# Side-chain substitutions in a minibinder against an 8-oxo-dGTP diphosphatase

The site on this *Desulfuromonas* 8-oxo-dGTP diphosphatase poses a problem of mixed chemistry. A binder must cover aliphatic and aromatic side chains on strands and loops while accommodating nearby acidic groups and exposed backbone. Here a 90-residue minibinder approaches it with helices 3 and 4. All structures, and the effect of every sequence change on the interface, are computed rather than measured.

Target sequence: MYPLLVVAGLVFHHNKLLITQRPPGKKHAGYWEFPGGKLEKDESPVNALVRELCEEIDLEVTQCEIFDVVYHRYDEQPVLLMVYRCQSDTSRVRHLEVSDHAWIDVEELHNYSMLPADDELIEQVIKKNAPQ

Starting binder: MSAARDADEEDADITRLFEDLIFRALRNGSAAPLMQLYNLLQRIANEADDEEVKAEFKEVIDAVMRKMQRVAEREERRRRHRRDRDDFDR

Modelled complex:
């Protein structure tokens, strides 16, 4: 079974990381995640991330670079999560397709109920992006 | 002995070592999903017409390769550690 190709953004504004809460009616509603979504046909990963951030929270990002990949199985559906580190010039987030958001220090990630695939990233995100 | 011949032999040795690490991780099941992803991403990159799309997928492929190597190395350390403990206890 081939995995779904999903992108997620480690979006930083200054030194704060963005996380968003999944809306009602979606699988795993109420869990927190790094924002993103599925690739569309013939779409590059970075273009998918930029599109999803615009659609979900009306946020523009720049300097997207691959950070890590995560393979995770949700029941019978494997997912490849392609994770990009990005910058945003603003912290303004609209809740178009999310329930909530937070700009956090990366060490605070352990305080949130993260989706399982995103949870696998937490140690590396903290290690690579924490202050001294 | 020409420099080209030496480089080819060195590249073959490095490739064989990398393949051995990945095969061990695949046998243990820890890298099998990543190898499937590597093969899929290679096909996507090869079939892409847009050079920017192709380049972005090549970056993802590189990240998958680095992760497969980390997984294989971690599994080799765990196997050696477990074997040492079992020998000592038994």
């Amino acid at each position: 079974m081939y995995p779904l190709l999903v992108v997620a953004g480690l979006v930083f504004h200054h030194n704060k990381l963005l996380i968003t809460q999944r809306p009602p009616g979606k699988k795993h509603a109420g869990y927190w995640e790094f924002p993103g979504g599925k690739l569309e046909k013939d779409e590059s990963p970075v273009n998918a991330l930029v599109r999803e951030l615009c659609e979900e929270i009306d946020l523009e990002v720049t300097q997207c670079e691959i950070f890590d990949v995560v393979y995770h199985r949700y029941d019978e559906q494997p997912v490849l999560l392609m994770v990009y580190r990005c910058q945003s010039d603003t912290s303004r987030v609209r809740h178009l397709e999310v329930s909530d958001h937070a700009w956090i220090d990366v060490e605070e990630l352990h305080n949130y109920s993260m989706l399982p695939a995103d949870d696998e990233l937490i140690e590396q995100v903290i290690k690579k992006n924490a202050p001294q | 002995m020409s420099a080209a011949r030496d480089a080819d032999e060195e590249d073959a040795d490095i490739t064989r070592l990398f393949e051995d690490l990945i095969f061990r991780a695949l046998r243990n099941g820890s890298a099998a999903p990543l190898m499937q992803l590597y093969n899929l991403l290679q096909r996507i990159a090869n079939e892409a017409d847009d050079e920017e799309v192709k380049a972005e997928f090549k970056e993802v492929i590189d990240a998958v390769m680095r992760k497969m190597q980390r997984v294989a190395e971690r599994e080799e350390r765990r196997r050696r550690h477990r074997r040492d403990r079992d020998d000592f206890d038994r």

Each trial makes substitutions in the incumbent, the best binder so far, and is compared with it.

## 1. P33Q and K67R

Together, P33Q and K67R bring a large predicted loss. In the incumbent, binder Pro33 rests on target Tyr71, while binder Lys67 forms a salt bridge with target Asp68 and hydrogen-bonds to the backbone of Val69. Arginine keeps the charge but may not reproduce this geometry. The variant has no reliable placement, so the cause is uncertain.

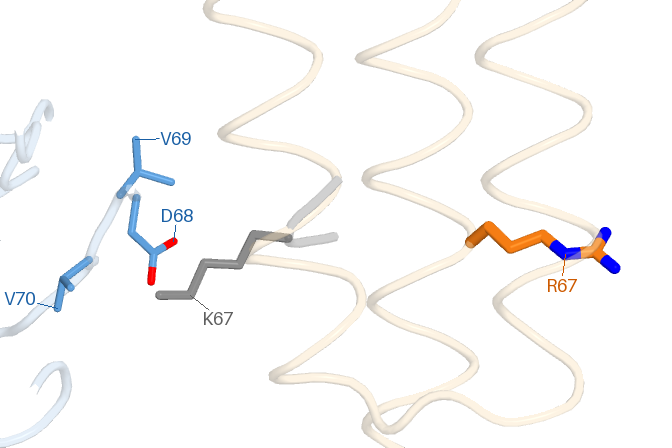
K67R near target Asp68, Val69 and Val70, overlaid on the earlier pose, with the old side chain gray, the new one orange and target residues blue. The close-ups each come from a single predicted structure, whose polar contacts are dashed; some don't hold up in repeat predictions, and the text doesn't count them.

## 2. E56R and V60I

The E56R and V60I variant is predicted to bind much more weakly. Binder Glu56 ordinarily hydrogen-bonds to target Ser44 and the Val46 backbone, and binder Val60 meets target Met82. Arginine cannot accept hydrogen bonds as glutamate does, and isoleucine adds bulk. Either could explain why no credible complex emerges.

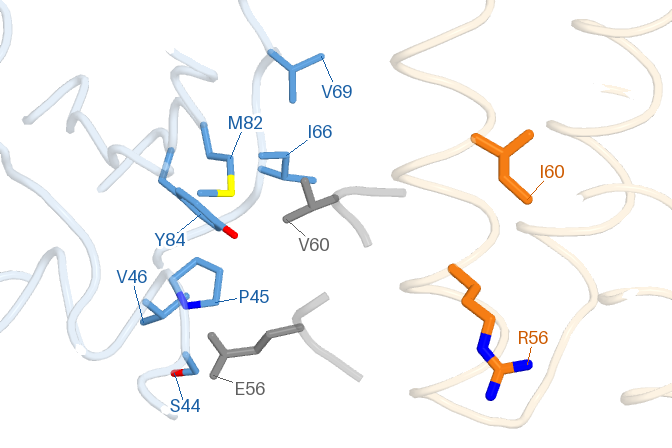
E56R and V60I overlaid on the earlier pose, near target Ser44, Val46 and Met82.

## 3. L40F and L41F

With L40F and L41F, the modelled interface deteriorates sharply. These helix 3 leucines cover target Tyr2 and Pro3, and target Leu80, respectively. Phenylalanine is also hydrophobic, but two rigid rings may fit poorly here. The resulting pose is too uncertain to confirm this.

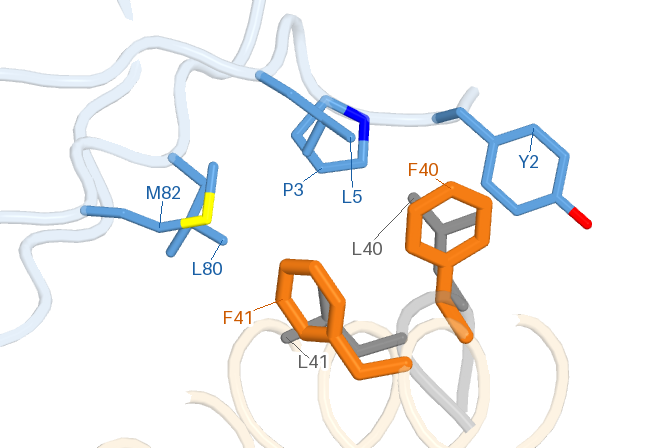
L40F and L41F with target Tyr2, Pro3, Leu5, Leu80 and Met82.

## 4. F57I and R70N

Pairing F57I with R70N produces a large predicted loss. On helix 4, Phe57 lies against target Leu39 and Pro45, and Arg70 pairs with target Asp68. Isoleucine gives up the flat ring and asparagine the charge, so two interactions are at risk, and the binder's position becomes unclear.

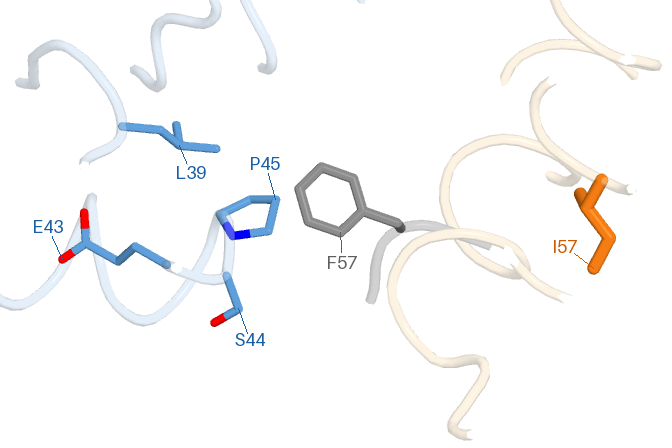
F57I overlaid on the earlier pose, near target Leu39, Glu43, Ser44 and Pro45.

## 5. A63G and R70Y

A63G with R70Y is expected to weaken binding greatly. Binder Ala63 only grazes target Ile66 and Val69, but glycine may loosen helix 4. Tyrosine cannot maintain the salt bridge to target Asp68. No dependable structure is available to separate these effects.

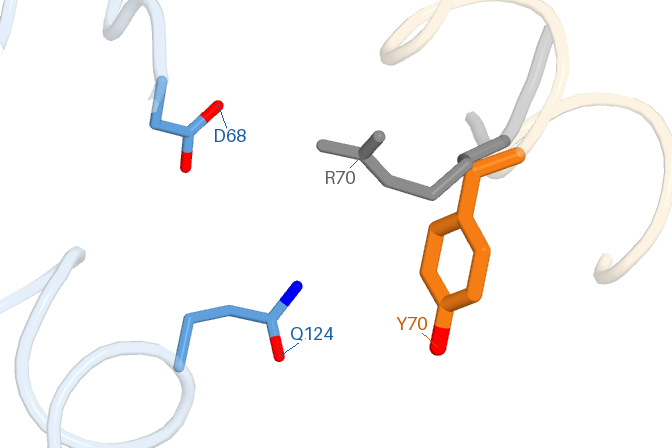
R70Y with target Asp68 and Gln124.

## 6. E56Q and F57I

Under E56Q and F57I, predicted binding falls steeply. Glutamine can still hydrogen-bond, whereas isoleucine changes the shape presented to target Leu39 and Pro45. The pose is unresolved, but a second loss involving F57I casts suspicion on removing the ring.

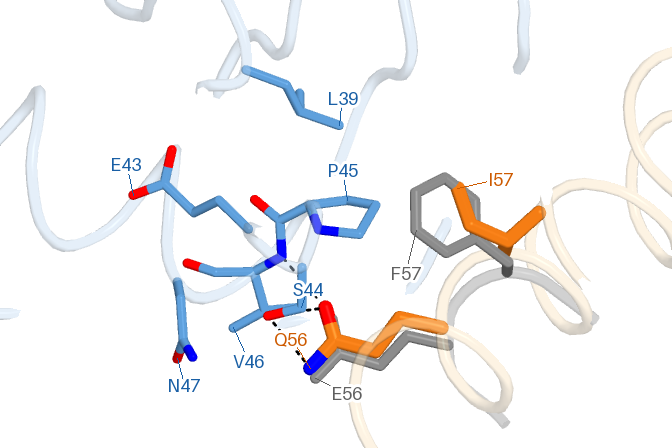
E56Q and F57I with target Leu39, Ser44, Pro45 and Val46.

## 7. E56A and V60R

The combination of E56A and V60R is predicted to bind far more weakly. Alanine cannot make the side-chain hydrogen bonds to target Ser44 and Val46, and arginine brings a charge to the nonpolar contact with target Met82. Both are plausible reasons for the lack of a settled pose.

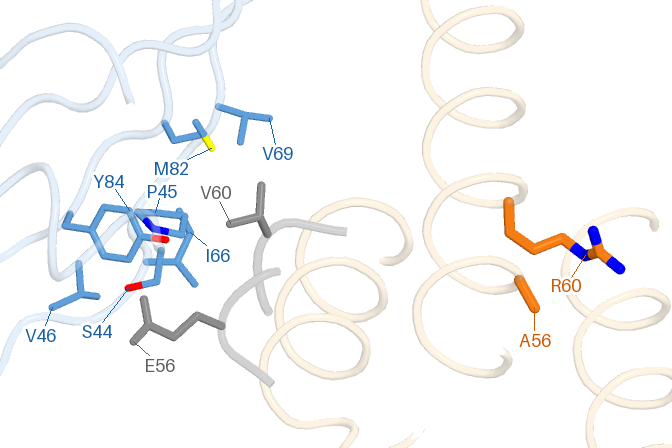
E56A and V60R overlaid on the earlier pose, near target Ser44, Val46 and Met82.

## 8. V53I and F57Y

V53I and F57Y give a predicted loss. Binder Ile53 extends its contact from target Ser44 to Asp42 and Glu43, while Tyr57 keeps target Pro45 but exchanges Leu39 for Met82. The binder shifts, gaining contacts with target Leu5 and Ile66 as helix 3 lets go of Tyr2 and Tyr71. The larger side chains may displace helix 3 from those tyrosines.

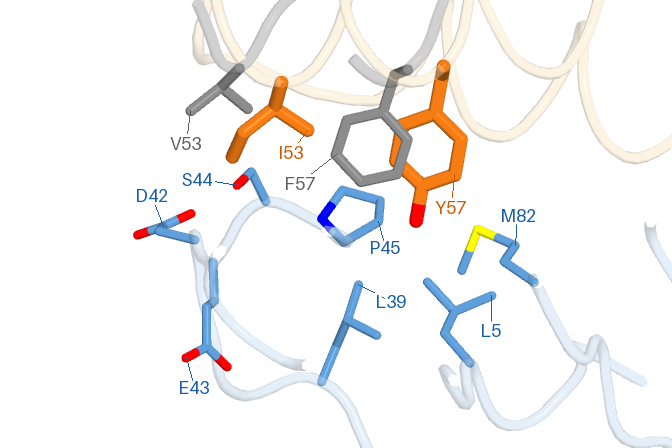
V53I and F57Y with target Leu39, Asp42, Glu43, Ser44, Pro45 and Met82.

## 9. L37K and V64P

After L37K and V64P, the modelled interface deteriorates severely. Lysine puts a charge where binder Leu37 touches target Pro3, Tyr71 and Leu80. Proline replaces the valine facing target Val69 and probably distorts helix 4, since it lacks a backbone NH. No trustworthy pose shows which matters more.

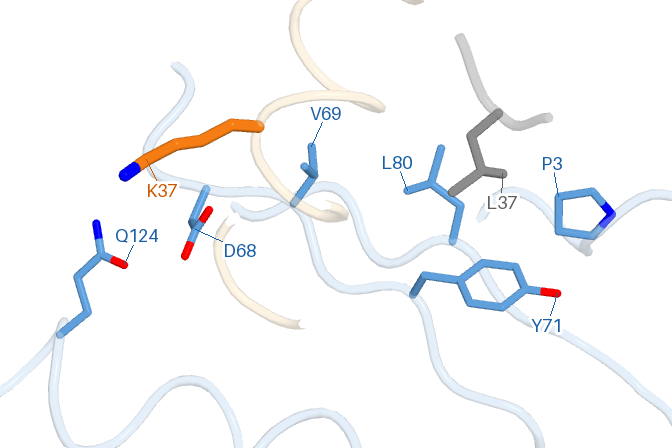
L37K overlaid on the earlier pose, near target Pro3, Tyr71 and Leu80.

## 10. R43Y and V60Y

Introducing R43Y and V60Y causes a large predicted loss. Binder Arg43 only brushes target Tyr2, whereas Val60 sits directly against target Met82. Crowding by a ring at position 60 is a reasonable inference, though the variant cannot be placed with confidence.

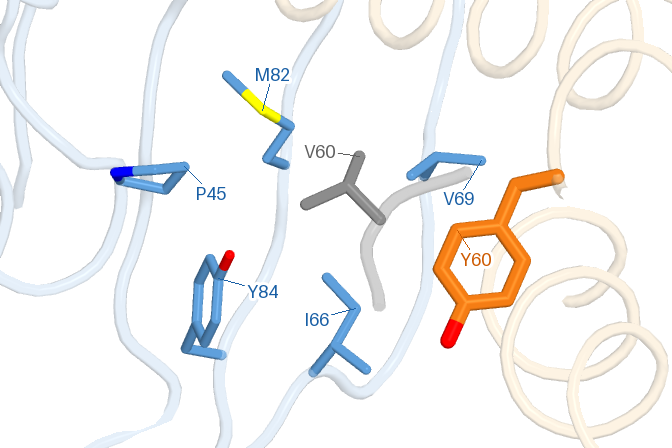
V60Y overlaid on the earlier pose, near target Ile66, Val69 and Met82.

## 11. L41A and E56A

L41A plus E56A is predicted to bind much more weakly, with no well-defined pose. One truncation shortens the side chain that reaches target Leu80, and the other removes the group bonding to target Ser44 and Val46. Both helices may therefore lose some grip.

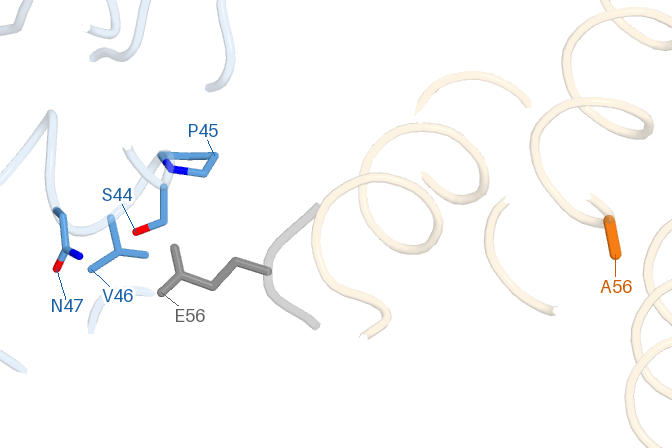
E56A overlaid on the earlier pose, near target Ser44, Pro45, Val46 and Asn47.

## 12. E56Q and A63G

For E56Q with A63G, the predicted loss is large. Glutamine removes a charge beside target Ser44, while glycine may destabilize helix 4 near target Ile66 and Val69. The pose is indeterminate, and each substitution has appeared only with a partner, so neither can be singled out.

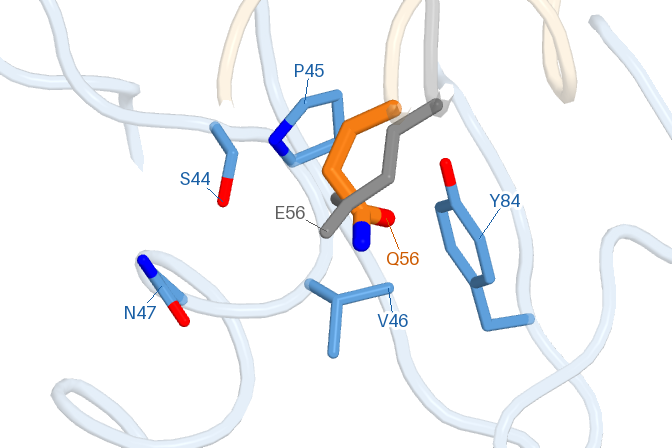
E56Q with target Ser44, Pro45, Val46, Asn47 and Tyr84.

## 13. P33L and F57L

With P33L and F57L, the modelled interface deteriorates greatly. Leucine keeps nonpolar character opposite target Tyr71 and opposite Leu39 and Pro45, yet no convincing complex results. This fits a need for phenylalanine's shape at binder position 57, without proving it. The starting design remains the incumbent.

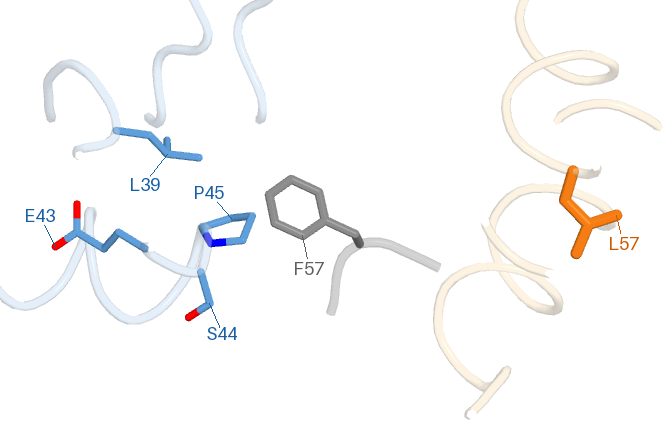
F57L overlaid on the earlier pose, near target Leu39, Glu43, Ser44 and Pro45.

## 14. P33Y and D87E

The P33Y and D87E variant is predicted to bind more tightly and becomes the incumbent. Binder Tyr33 takes over the contact with target Tyr71, possibly offering more surface, while position 87 has no persistent contact before or after. Binder Ile44 and Ala63 gain target Leu5 and Ile66, respectively. Packing on target Leu39 and Val69 is reduced, and binder Arg70 loses its salt bridge, which thus appears dispensable here.

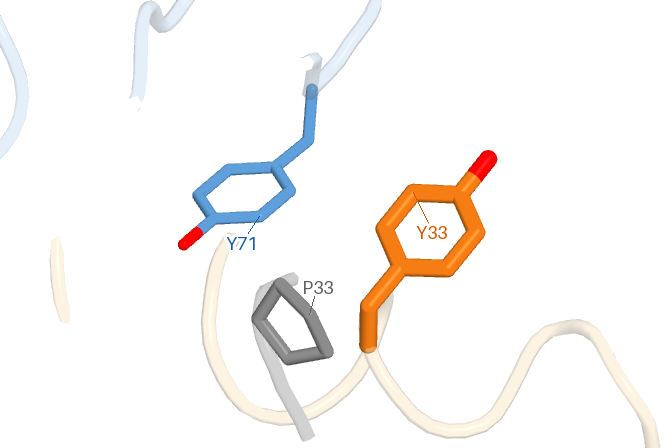
P33Y with target Tyr71.

## 15. S30K and L40H

S30K and L40H yield a predicted loss, and neither is kept. Binder position 30 stays clear of the target, while His40 retains target Tyr2 but loses Pro3, suggesting that a polar ring suits this patch less than leucine. Binder Leu37 also loses target Tyr71, and the new Leu5 and Ile66 contacts disappear, although packing on target Leu39 and Val69 recovers.

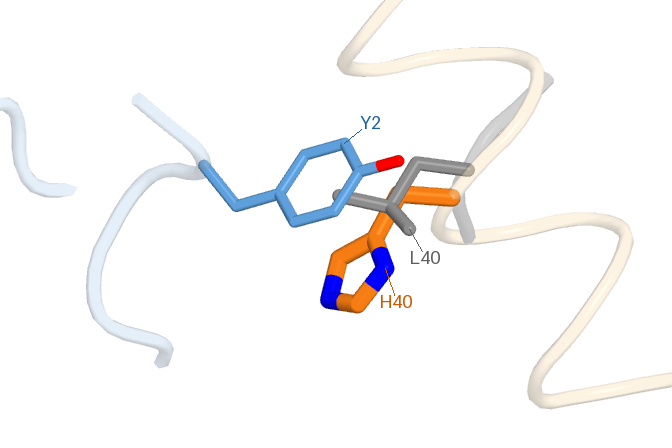
L40H with target Tyr2, the old binder overlaid on the new pose.

## 16. L37S and E56Q

With L37S and E56Q, the modelled interface improves, and both are carried forward. Binder Ser37 keeps target Leu80 but releases Tyr71. Gln56 preserves both hydrogen bonds and now lies against target Pro45, so the glutamate's charge seems unnecessary. Its earlier losses may reflect its partners or the different background.

Binder Leu40 and Leu41 move onto target Leu5, and Phe57 regains target Leu39, while Leu41, Ile44 and Ala63 give up target Leu80, Leu5 and Ile66, respectively. The smaller serine may allow this repacking.

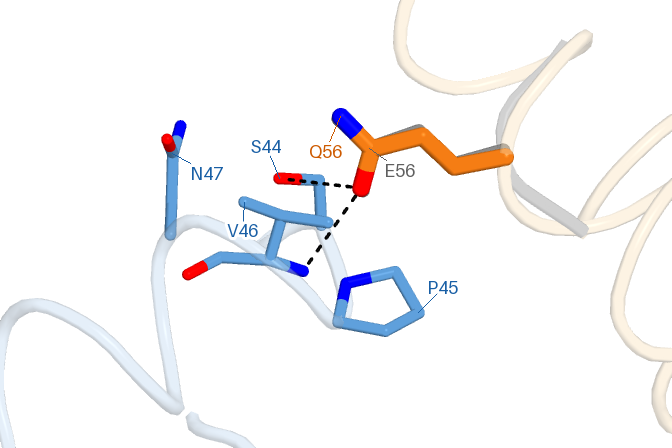
E56Q with target Ser44, Pro45, Val46 and Asn47.

## 17. Y33G and Q36V

Y33G and Q36V bring a predicted gain and enter the incumbent. Binder Gly33 retains only a glancing contact with target Tyr71, so a ring is not required there. Val36 settles against target Tyr2, which the glutamine hardly reached. This nonpolar contact may outweigh the lost tyrosine, but the two effects are not isolated.

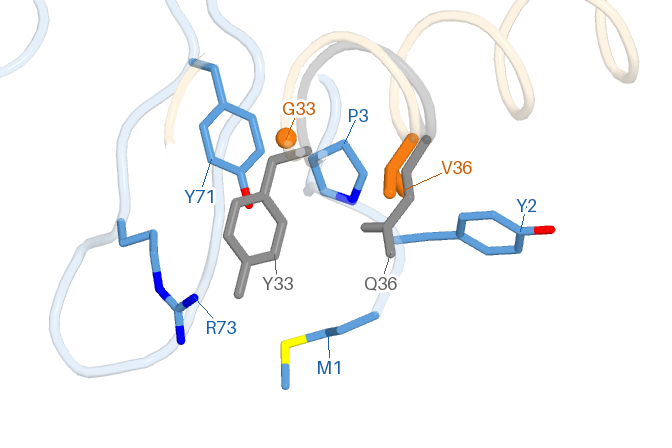
Y33G and Q36V with target Met1, Tyr2, Pro3, Tyr71 and Arg73.

## What the predictions favor

The best design carries P33G, Q36V, L37S, E56Q and D87E. It has a confidently modelled interface and is predicted to bind far more tightly than the start.

Final binder: MSAARDADEEDADITRLFEDLIFRALRNGSAAGLMVSYNLLQRIANEADDEEVKAQFKEVIDAVMRKMQRVAEREERRRRHRRDRDEFDR

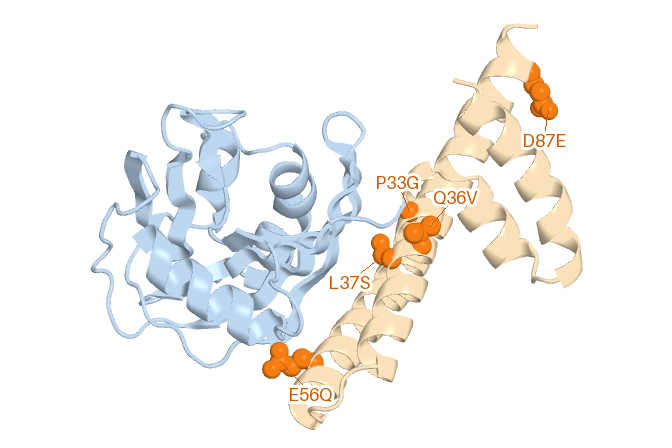
The final complex, with the target pale blue, the binder pale orange and side chains that differ from the start as orange spheres.

On helix 3, the predictions favor nonpolar cover for the target's N-terminal segment and adjoining strands. Binder Val36 meets target Tyr2, Leu40 spans Tyr2, Pro3 and Leu5, and Leu41 covers Leu5 and Leu80. Positions 33 and 37 can be small, with binder Leu34 covering target Tyr71 in the final model.

On helix 4, they favor a side chain at 56 that hydrogen-bonds to target Ser44 and the Val46 backbone, and phenylalanine at 57 against target Leu39 and Pro45. Compact valines at 53, 60 and 64 meet target Ser44, Met82 and Val69. Binder Lys67 and Arg70 both pair with target Asp68, and Lys67 also bonds to the Val69 backbone.

Predicted losses accompany rings at binder positions 40 and 41, larger residues at 60, every tested replacement of Phe57, alanine or arginine at 56, lysine at 37, and glycine or proline within helix 4. Because all substitutions come in pairs, these are changes to avoid provisionally.